# Fitting an antibody to a mixed surface on NspV

How does an antibody cover a hydrophobic patch when charged groups lie all around it? That was the problem posed by this largely helical site on NspV, a type II restriction enzyme from Nostoc. Exposed leucines and tyrosines sat among glutamates and lysines, which are costly to bury without a partner.

The target sequence was: TILTIEALRTEAAIFSAAESIHPEPLLYGVTDGKAVGTYIEQKFRLYLKEHYEFVQGNSASGIDFPGLLVDVKVTSIRQPQSSCPFKSARQKIFGLGYSLLIFVYDKIDNSTNRTATLNILHTIYVSAERTADFQMTRGIRNILANEGNKDDLIAFMSDRNLPVDEIEAGNVADEILRNPPMQGFLTISNALQWRLQYGRVIERAGQEDGILTVYRNNP

The starting antibody Fv was: VH: QVQLVESGGGVVQPGRSLRLSCTASGFTFSDYAMHWVRQAPAKGLEWVAVIWYDGSNKYYADSVKGRFTFSRDNSQDTLYLQLNSLRPEDTAVYYCARHPMYSGSKYGAFDIWGQGTMVTVSS VL: AIRMTQSPSSFSASTGDRVTITCRASQDISSYVAWYQQKSGKAPKFLIYAASTLQSGVPSRFSGSGSGTDFTLTINSLQSEDFATYYCQQYYSTPYTFGQGTRVEIT

The predicted pose of the binder on its target:
Amino acid sequence: TILTIEALRTEAAIFSAAESIHPEPLLYGVTDGKAVGTYIEQKFRLYLKEHYEFVQGNSASGIDFPGLLVDVKVTSIRQPQSSCPFKSARQKIFGLGYSLLIFVYDKIDNSTNRTATLNILHTIYVSAERTADFQMTRGIRNILANEGNKDDLIAFMSDRNLPVDEIEAGNVADEILRNPPMQGFLTISNALQWRLQYGRVIERAGQEDGILTVYRNNP
Amino acid sequence: QVQLVESGGGVVQPGRSLRLSCTASGFTFSDYAMHWVRQAPAKGLEWVAVIWYDGSNKYYADSVKGRFTFSRDNSQDTLYLQLNSLRPEDTAVYYCARHPMYSGSKYGAFDIWGQGTMVTVSS
Amino acid sequence: AIRMTQSPSSFSASTGDRVTITCRASQDISSYVAWYQQKSGKAPKFLIYAASTLQSGVPSRFSGSGSGTDFTLTINSLQSEDFATYYCQQYYSTPYTFGQGTRVEIT
């Protein structure tokens, strides 16, 4: 069966429920969040391969499901963040260029039984246009609502240290005026790579168009 | 065709070393955790070790901890088990086995086994 | 480590018989039990996982049951190819452990 975004979301919910209740003895004593995250991503990918056909991501594409333009992120509830490769400063305004499927876990080790449980507390689908930076898009949308012009947009981007030169800033400002961005809900920090913070999408899932609750663990 | 093939067994004296190999084919090797399980002659099965899909984490049975070292080379689809300080009680057929990595209907202990390689430790 | 105790250690039976093998865990392991069949000189063959779920290709005469500490493998109407040694295994925690085995022999 060819994998669709709808099927991906449905299967992610089923996977999340199953992973929240069974033991993971191979995770006992593992403290590296990157290792836990990669482990869950591998399990989910293998889970899907049993029934679905899809193009798998590689180093050239940089995302997990390039045929769907979806990337999977796995993060701890205790510090819900991850990184992704910098492609363009435009991503802070218009979005990453792909959607996110985010698994948010709380790993609990049981030393008596020498096993672990991954409690997936939230699974959230964020559509591509909602993956832009919250503060950047809020500021830009405010400028547009107050009838600001191209110079106002360029000044704002400079004031917020958007990594663009003057020519790029002008081009981006023109694009904003033609196609006003939607409000983004990530926090995206400038670094060697983008640092994506998910606190706001966790809080707002199910309350905003394009930020969908796929699964929630309600004890 | 999914297959695991062990090699490297033989007859050795106590205190000596051997290196066992397991070559995988027919599946994406780097997607799976892998195990070694052994069986002494006319005895039951004993779990020996597990290694994560990327080699980053390993667990060993107490009976071999400190003497055996598990590794993998995902570029060659091959597992290695270094058996050091061998004892007569290590005499067994050694199997490599595949671990399904997800929690659904395929989550099980060992869905694919190799044919085994015999290690005999005798003076 | 979790001990898995099988009974009986051996069992004589005829084709057509119903055979029951039990496995007891030293602690609650929920349903994280697998069963294997091993014929002489061969690698183990995966039969059942999650205590009761048959692996694809396993004949329906095999069934598993149990949860917690007590688990059962049942063979309804034993066939000639079913004479073998059977092992239970817990995969609830490391170290993984096997039962000592049950040999099903022809009468």

Residues were numbered sequentially along each chain. Every variant was built on, and compared with, the best design so far, called the parent. All structures and binding outcomes came from computation, with nothing measured at the bench.

## 1. Heavy-chain 101 and 103

The first variant changed heavy-chain M to L at position 101 and S to T at position 103, both in CDR-H3. Its predicted affinity was essentially unaltered.

Methionine had reached target Y39 and L46, whereas the shorter leucine kept only L46. Threonine lost serine's hydrogen bond to target E19 and merely grazed H22. These losses seemed to cost little, and the parent stayed.

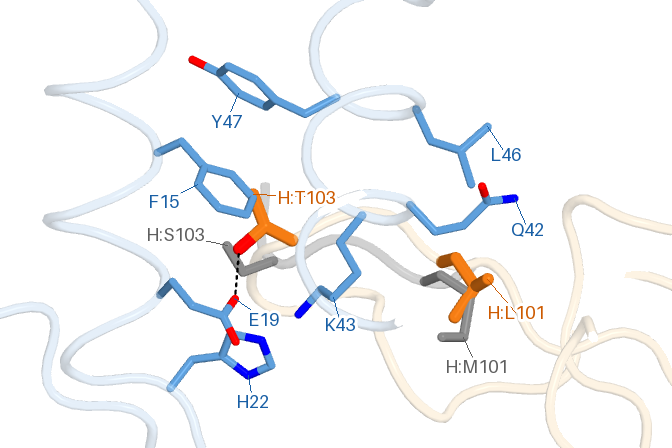
Heavy-chain M to L at position 101 and S to T at position 103 near target E19, H22 and L46, with old side chains gray, new ones orange and target residues blue. Each close-up shows one of several predicted models, with close polar atoms joined by dashes; the text goes by what most predictions agree on, which may be fewer bonds.

## 2. Heavy-chain 33, 101 and 108

Consider heavy-chain A to Y at position 33, M to L at position 101 and G to D at position 108, which together left predicted binding about the same.

In CDR-H1, tyrosine covered target L26 and Y39, where alanine had hardly reached L26. Leucine lay against target Y39 and K43. Aspartate, however, put a negative charge near target E24, and heavy-chain W52 lost its hydrogen bond to the target backbone. Gains and penalties may have cancelled, and nothing was carried forward.

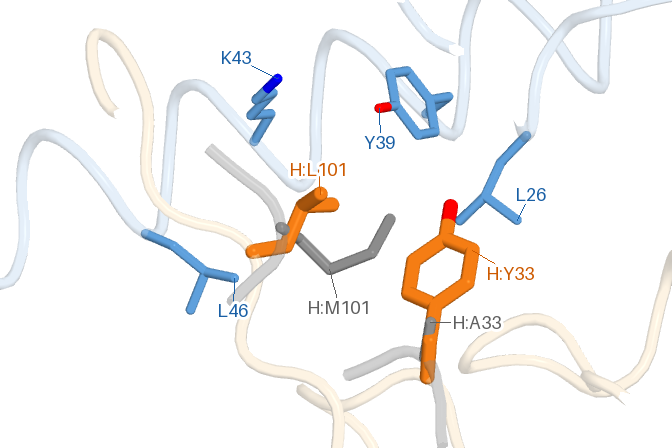
Heavy-chain A to Y at position 33 and M to L at position 101, with target L26, Y39, K43 and L46.

## 3. Heavy-chain 101 and 107

Relative to the parent, heavy-chain M to L at position 101 with Y to F at position 107 made the modelled interaction neither appreciably stronger nor weaker.

Leucine shifted toward target E50, and phenylalanine gave up tyrosine's contact with target H22. Heavy-chain S105 formed hydrogen bonds to that histidine instead, perhaps compensating. The parent was retained.

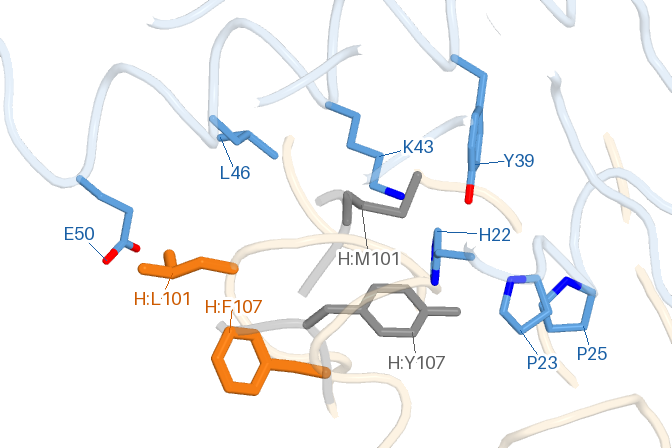
Heavy-chain M to L at position 101 and Y to F at position 107, with target H22, Y39, L46 and E50.

## 4. Heavy-chain 101 and 102

Heavy-chain M to L at position 101 with Y to W at position 102 was predicted to make a slightly better binder than the parent.

Tyrosine had rested on target K43 and L46. The larger indole spread across target F15, A18, K43, Y47 and E50, while leucine covered L46. Broader burial plausibly helped, although neither edit was tested alone. Both were carried forward.

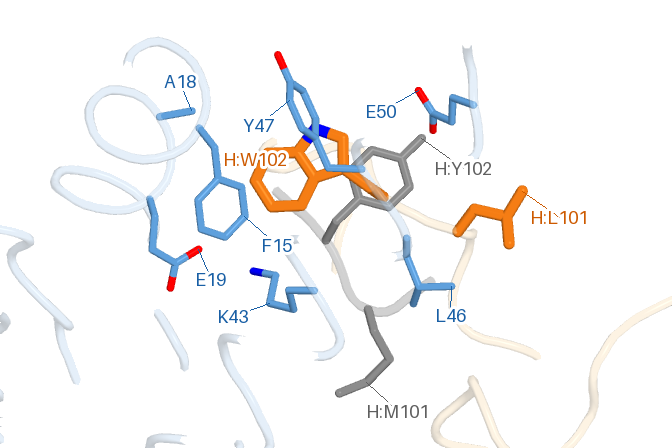
Heavy-chain M to L at position 101 and Y to W at position 102, with target F15, K43, L46 and Y47.

## 5. Heavy-chain 100 and 102

For heavy-chain P to G at position 100 with W to Y at position 102, predicted affinity was severely compromised.

The antibody could no longer be placed reliably, so its contacts offered no explanation. Proline had made no lasting contact with the target, but exchanging its constrained backbone for flexible glycine may have loosened CDR-H3. The variant was dropped.

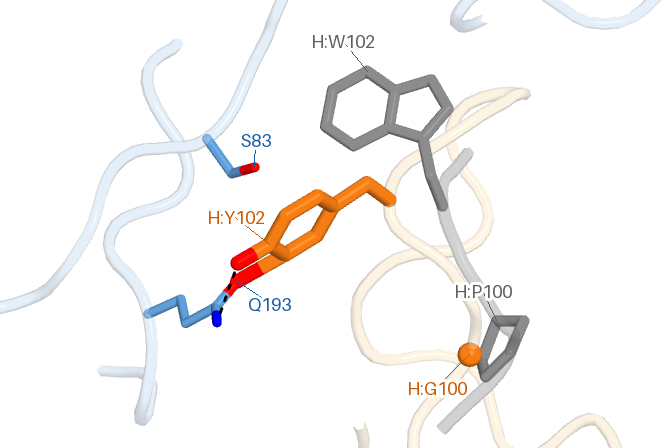
Heavy-chain P to G at position 100 and W to Y at position 102, with the parent overlaid on the new pose beside target S83 and Q193.

## 6. Heavy-chain 57 and 102

Take heavy-chain N to T at position 57 and W to Y at position 102, a pair that worsened predicted binding.

In CDR-H2, threonine only brushed target V30, as asparagine had. Tyrosine replaced tryptophan's broad footprint with a glancing contact on target K43, and heavy-chain Y107 slipped off that lysine. Thinner CDR-H3 packing in this combination was a possible cause. The parent stayed.

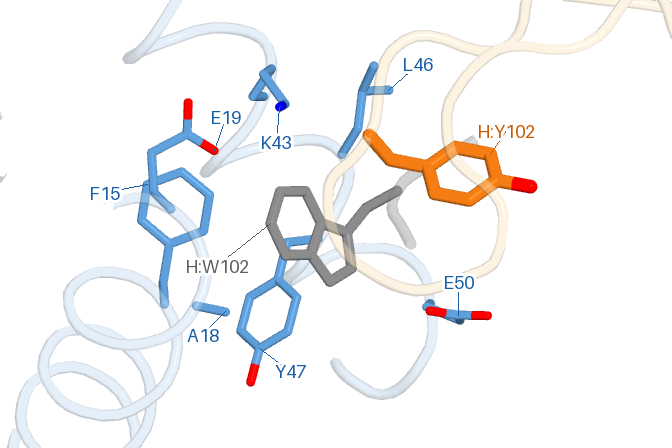
Heavy-chain W to Y at position 102, with target F15, A18, K43 and Y47.

## 7. Heavy-chain 33 and 102

Relative to the parent, heavy-chain A to F at position 33 with W to Y at position 102 made the computed interaction stronger.

Phenylalanine bridged target L26 and Y39, a hydrophobic surface largely beyond alanine's reach, although heavy-chain W52 and H99 surrendered some nearby contacts. This time tyrosine settled against target F15, K43 and Y47, so tryptophan was evidently dispensable. Filling the space beside target L26 may have outweighed the losses. Both edits entered the parent.

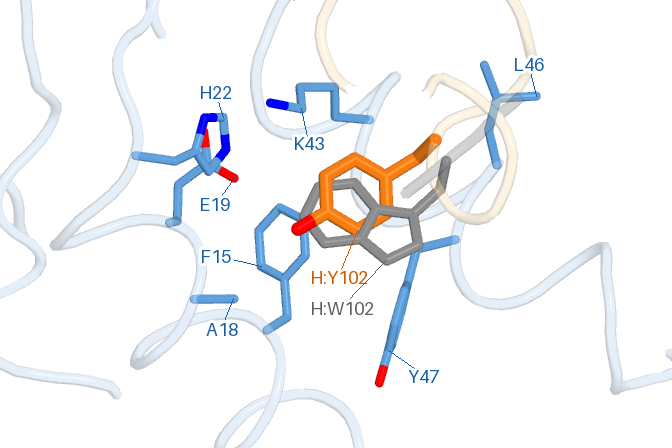
Heavy-chain W to Y at position 102, with target F15, K43, L46 and Y47.

## 8. Heavy-chain 33 and 106

Heavy-chain F to A at position 33 with K to Y at position 106 was predicted to leave a far poorer binder.

No dependable binding geometry emerged. Alanine removed the ring that had covered target L26 and Y39, while the replaced lysine had lacked a steady target partner. Lost packing was one candidate cause, and a disturbed CDR-H3 was another. Neither edit was kept.

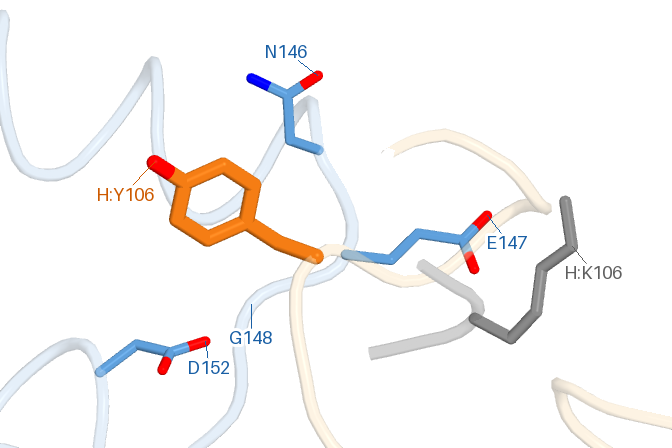
Heavy-chain K to Y at position 106, with the parent overlaid on the new pose beside target N146, E147, G148 and D152.

## 9. Heavy-chain 33 and 52

With heavy-chain F to Y at position 33 and W to S at position 52, expected affinity fell sharply.

The parent's CDR-H2 tryptophan had lain across target L27, A35 and Y39, far more surface than a small, polar serine could cover. Tyrosine at heavy-chain 33 had been tolerated in variant 2, which cast suspicion on the serine, but the new pose was too uncertain to interpret. The parent stood.

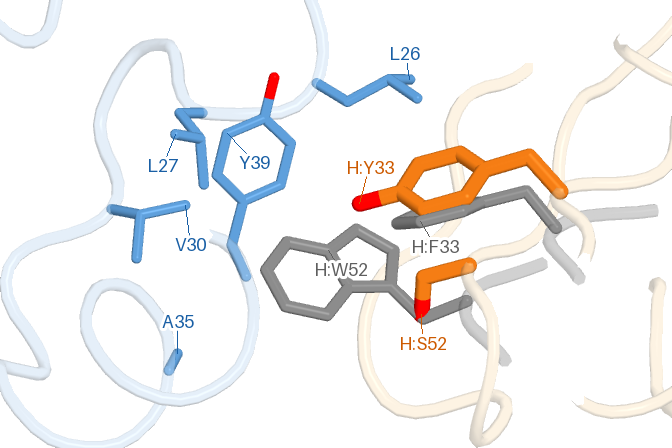
Heavy-chain F to Y at position 33 and W to S at position 52, with target L26, L27, A35 and Y39.

## 10. Heavy-chain 57 and light-chain 30, 91 and 96

Now consider heavy-chain N to I at position 57, with light-chain S to R at position 30, Y to W at position 91 and Y to F at position 96. Together they improved predicted binding.

Isoleucine gave target V30 a nonpolar partner, and the CDR-L1 arginine hydrogen-bonded to the backbone of target I21. Neither predecessor had made steady contact. In CDR-L3, phenylalanine kept target P25 and added L26, while tryptophan, like the tyrosine before it, only skimmed P25. Heavy-chain W52 also recovered its hydrogen bond to the target L26 backbone. Several small gains may have added up, and all four edits were carried forward.

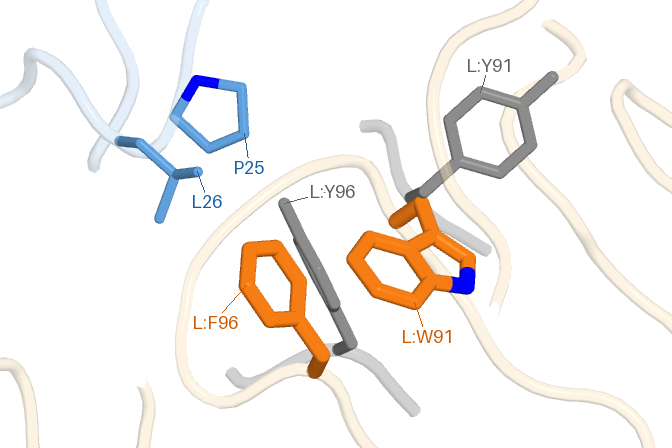
Light-chain Y to W at position 91 and Y to F at position 96, with target P25 and L26.

## 11. Heavy-chain 101 and 107 and light-chain 32

Relative to the parent, heavy-chain L to D at position 101 and Y to M at position 107, with light-chain Y to T at position 32, made the modelled interaction much weaker.

Leucine had nestled among target Y39, Q42, K43 and L46. Aspartate gained a salt bridge to target K43 and a hydrogen bond to Y39, but abandoned L46 and approached the like-charged E24. Methionine picked up target H22, and threonine kept P23. Heavy-chain W52 and Y59 each lost a hydrogen bond to the target backbone. Burying a carboxylate near another may have cost more than the salt bridge repaid, though the three edits were not separated. All were discarded.

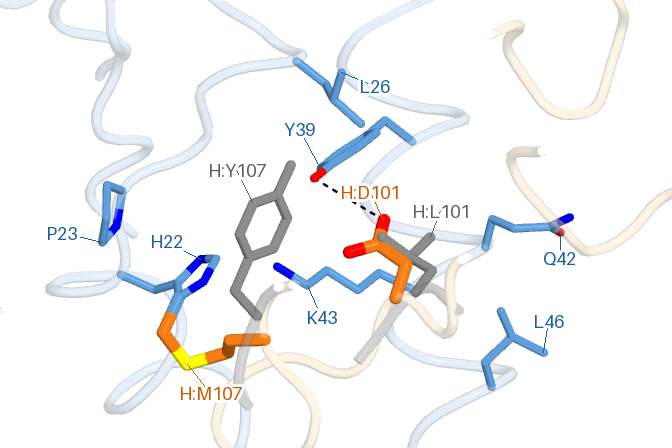
Heavy-chain L to D at position 101 and Y to M at position 107, with target H22, Y39, K43 and L46.

## 12. Heavy-chain 103 and 105

Against the parent, heavy-chain S to M at position 103 with S to W at position 105 was predicted to give a slightly better binder.

Neither serine had engaged the target steadily, nor did methionine. Tryptophan lay across target F15, A18, E19, H22 and Y47 and hydrogen-bonded to E19. That was a broad footprint for a small gain, which could not be assigned to either edit. Both were kept.

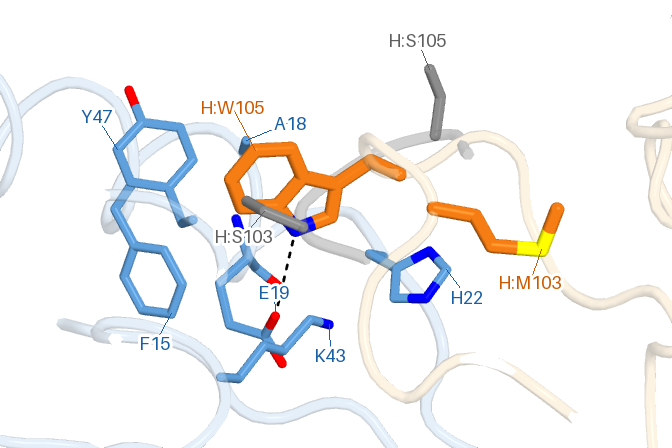
Heavy-chain S to M at position 103 and S to W at position 105, with target F15, E19, H22 and Y47.

## 13. Heavy-chain 105

For heavy-chain W to P at position 105 alone, predicted affinity was about unchanged.

Proline replaced the indole's many contacts with a faint touch on target H22. Meanwhile, heavy-chain M103 reached target F15, and heavy-chain D31 formed a salt bridge with target K49. Such rearrangements apparently made the tryptophan replaceable, but the parent remained.

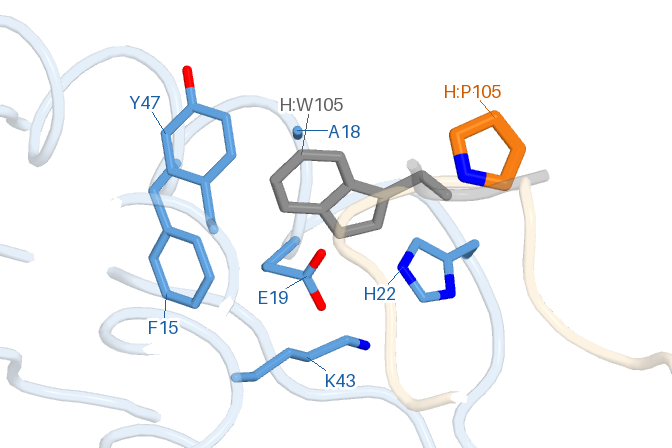
Heavy-chain W to P at position 105, with target F15, E19, H22 and Y47.

## 14. Heavy-chain 99 and 105 and light-chain 91

Consider heavy-chain H to R at position 99 and W to S at position 105, with light-chain W to Y at position 91, which together worsened predicted binding.

Histidine had grazed target L26, whereas arginine formed a salt bridge with target E24. Serine lost the indole's packing, and the light-chain tyrosine still only brushed target P25. Heavy-chain Y53 also lost its packing on target Y39. Since the tryptophan had proved replaceable, arginine may have unsettled its neighbors, but the contacts did not single out a cause. The variant was set aside.

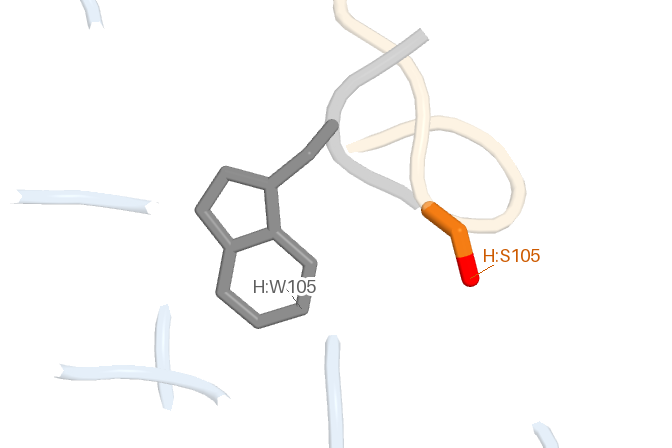
Heavy-chain W to S at position 105, with the parent overlaid on the new pose and no target residue near enough to draw.

## What the predictions favored

Variant 12 was the best overall, with predicted binding far better than at the start. It carried heavy-chain F33, I57, L101, M103 and W105, and light-chain R30, W91 and F96.

Its sequence was: VH: QVQLVESGGGVVQPGRSLRLSCTASGFTFSDYFMHWVRQAPAKGLEWVAVIWYDGSIKYYADSVKGRFTFSRDNSQDTLYLQLNSLRPEDTAVYYCARHPLYMGWKYGAFDIWGQGTMVTVSS VL: AIRMTQSPSSFSASTGDRVTITCRASQDIRSYVAWYQQKSGKAPKFLIYAASTLQSGVPSRFSGSGSGTDFTLTINSLQSEDFATYYCQQWYSTPFTFGQGTRVEIT

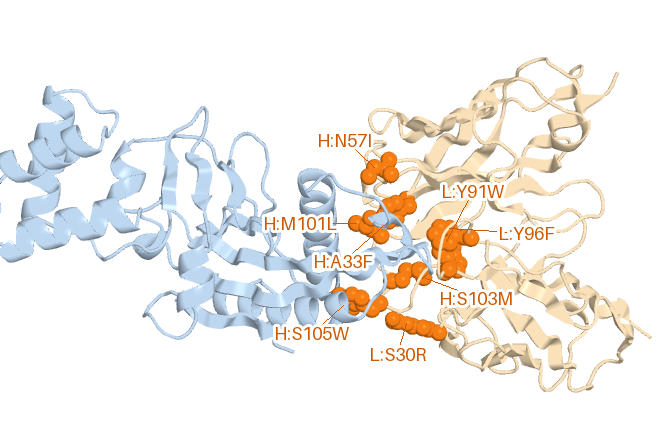
The whole final complex, with the target pale blue, the binder pale orange and side chains that differ from the start as orange spheres.

The predictions favored aromatic coverage of target L26 and Y39, centered on heavy-chain F33 and W52 and flanked by heavy-chain Y53 and Y59 and light-chain F96. Nonpolar side chains suited heavy-chain 57 and 101, facing target V30 and L46. Heavy-chain 102 accepted tyrosine or tryptophan depending on context, while heavy-chain 105 did not need a large ring. Around this core, the favored design made polar contacts from heavy-chain D31 to target Q42 and R45, from light-chain R30 to the target I21 backbone, and from light-chain Y92 and T94 to target N113 and R114.

The warnings all came from combined edits. With that caveat, the predictions argued against shrinking heavy-chain F33 or W52, replacing heavy-chain P100 with glycine, or putting charge at heavy-chain 99 or 101, even when that charge found a salt bridge.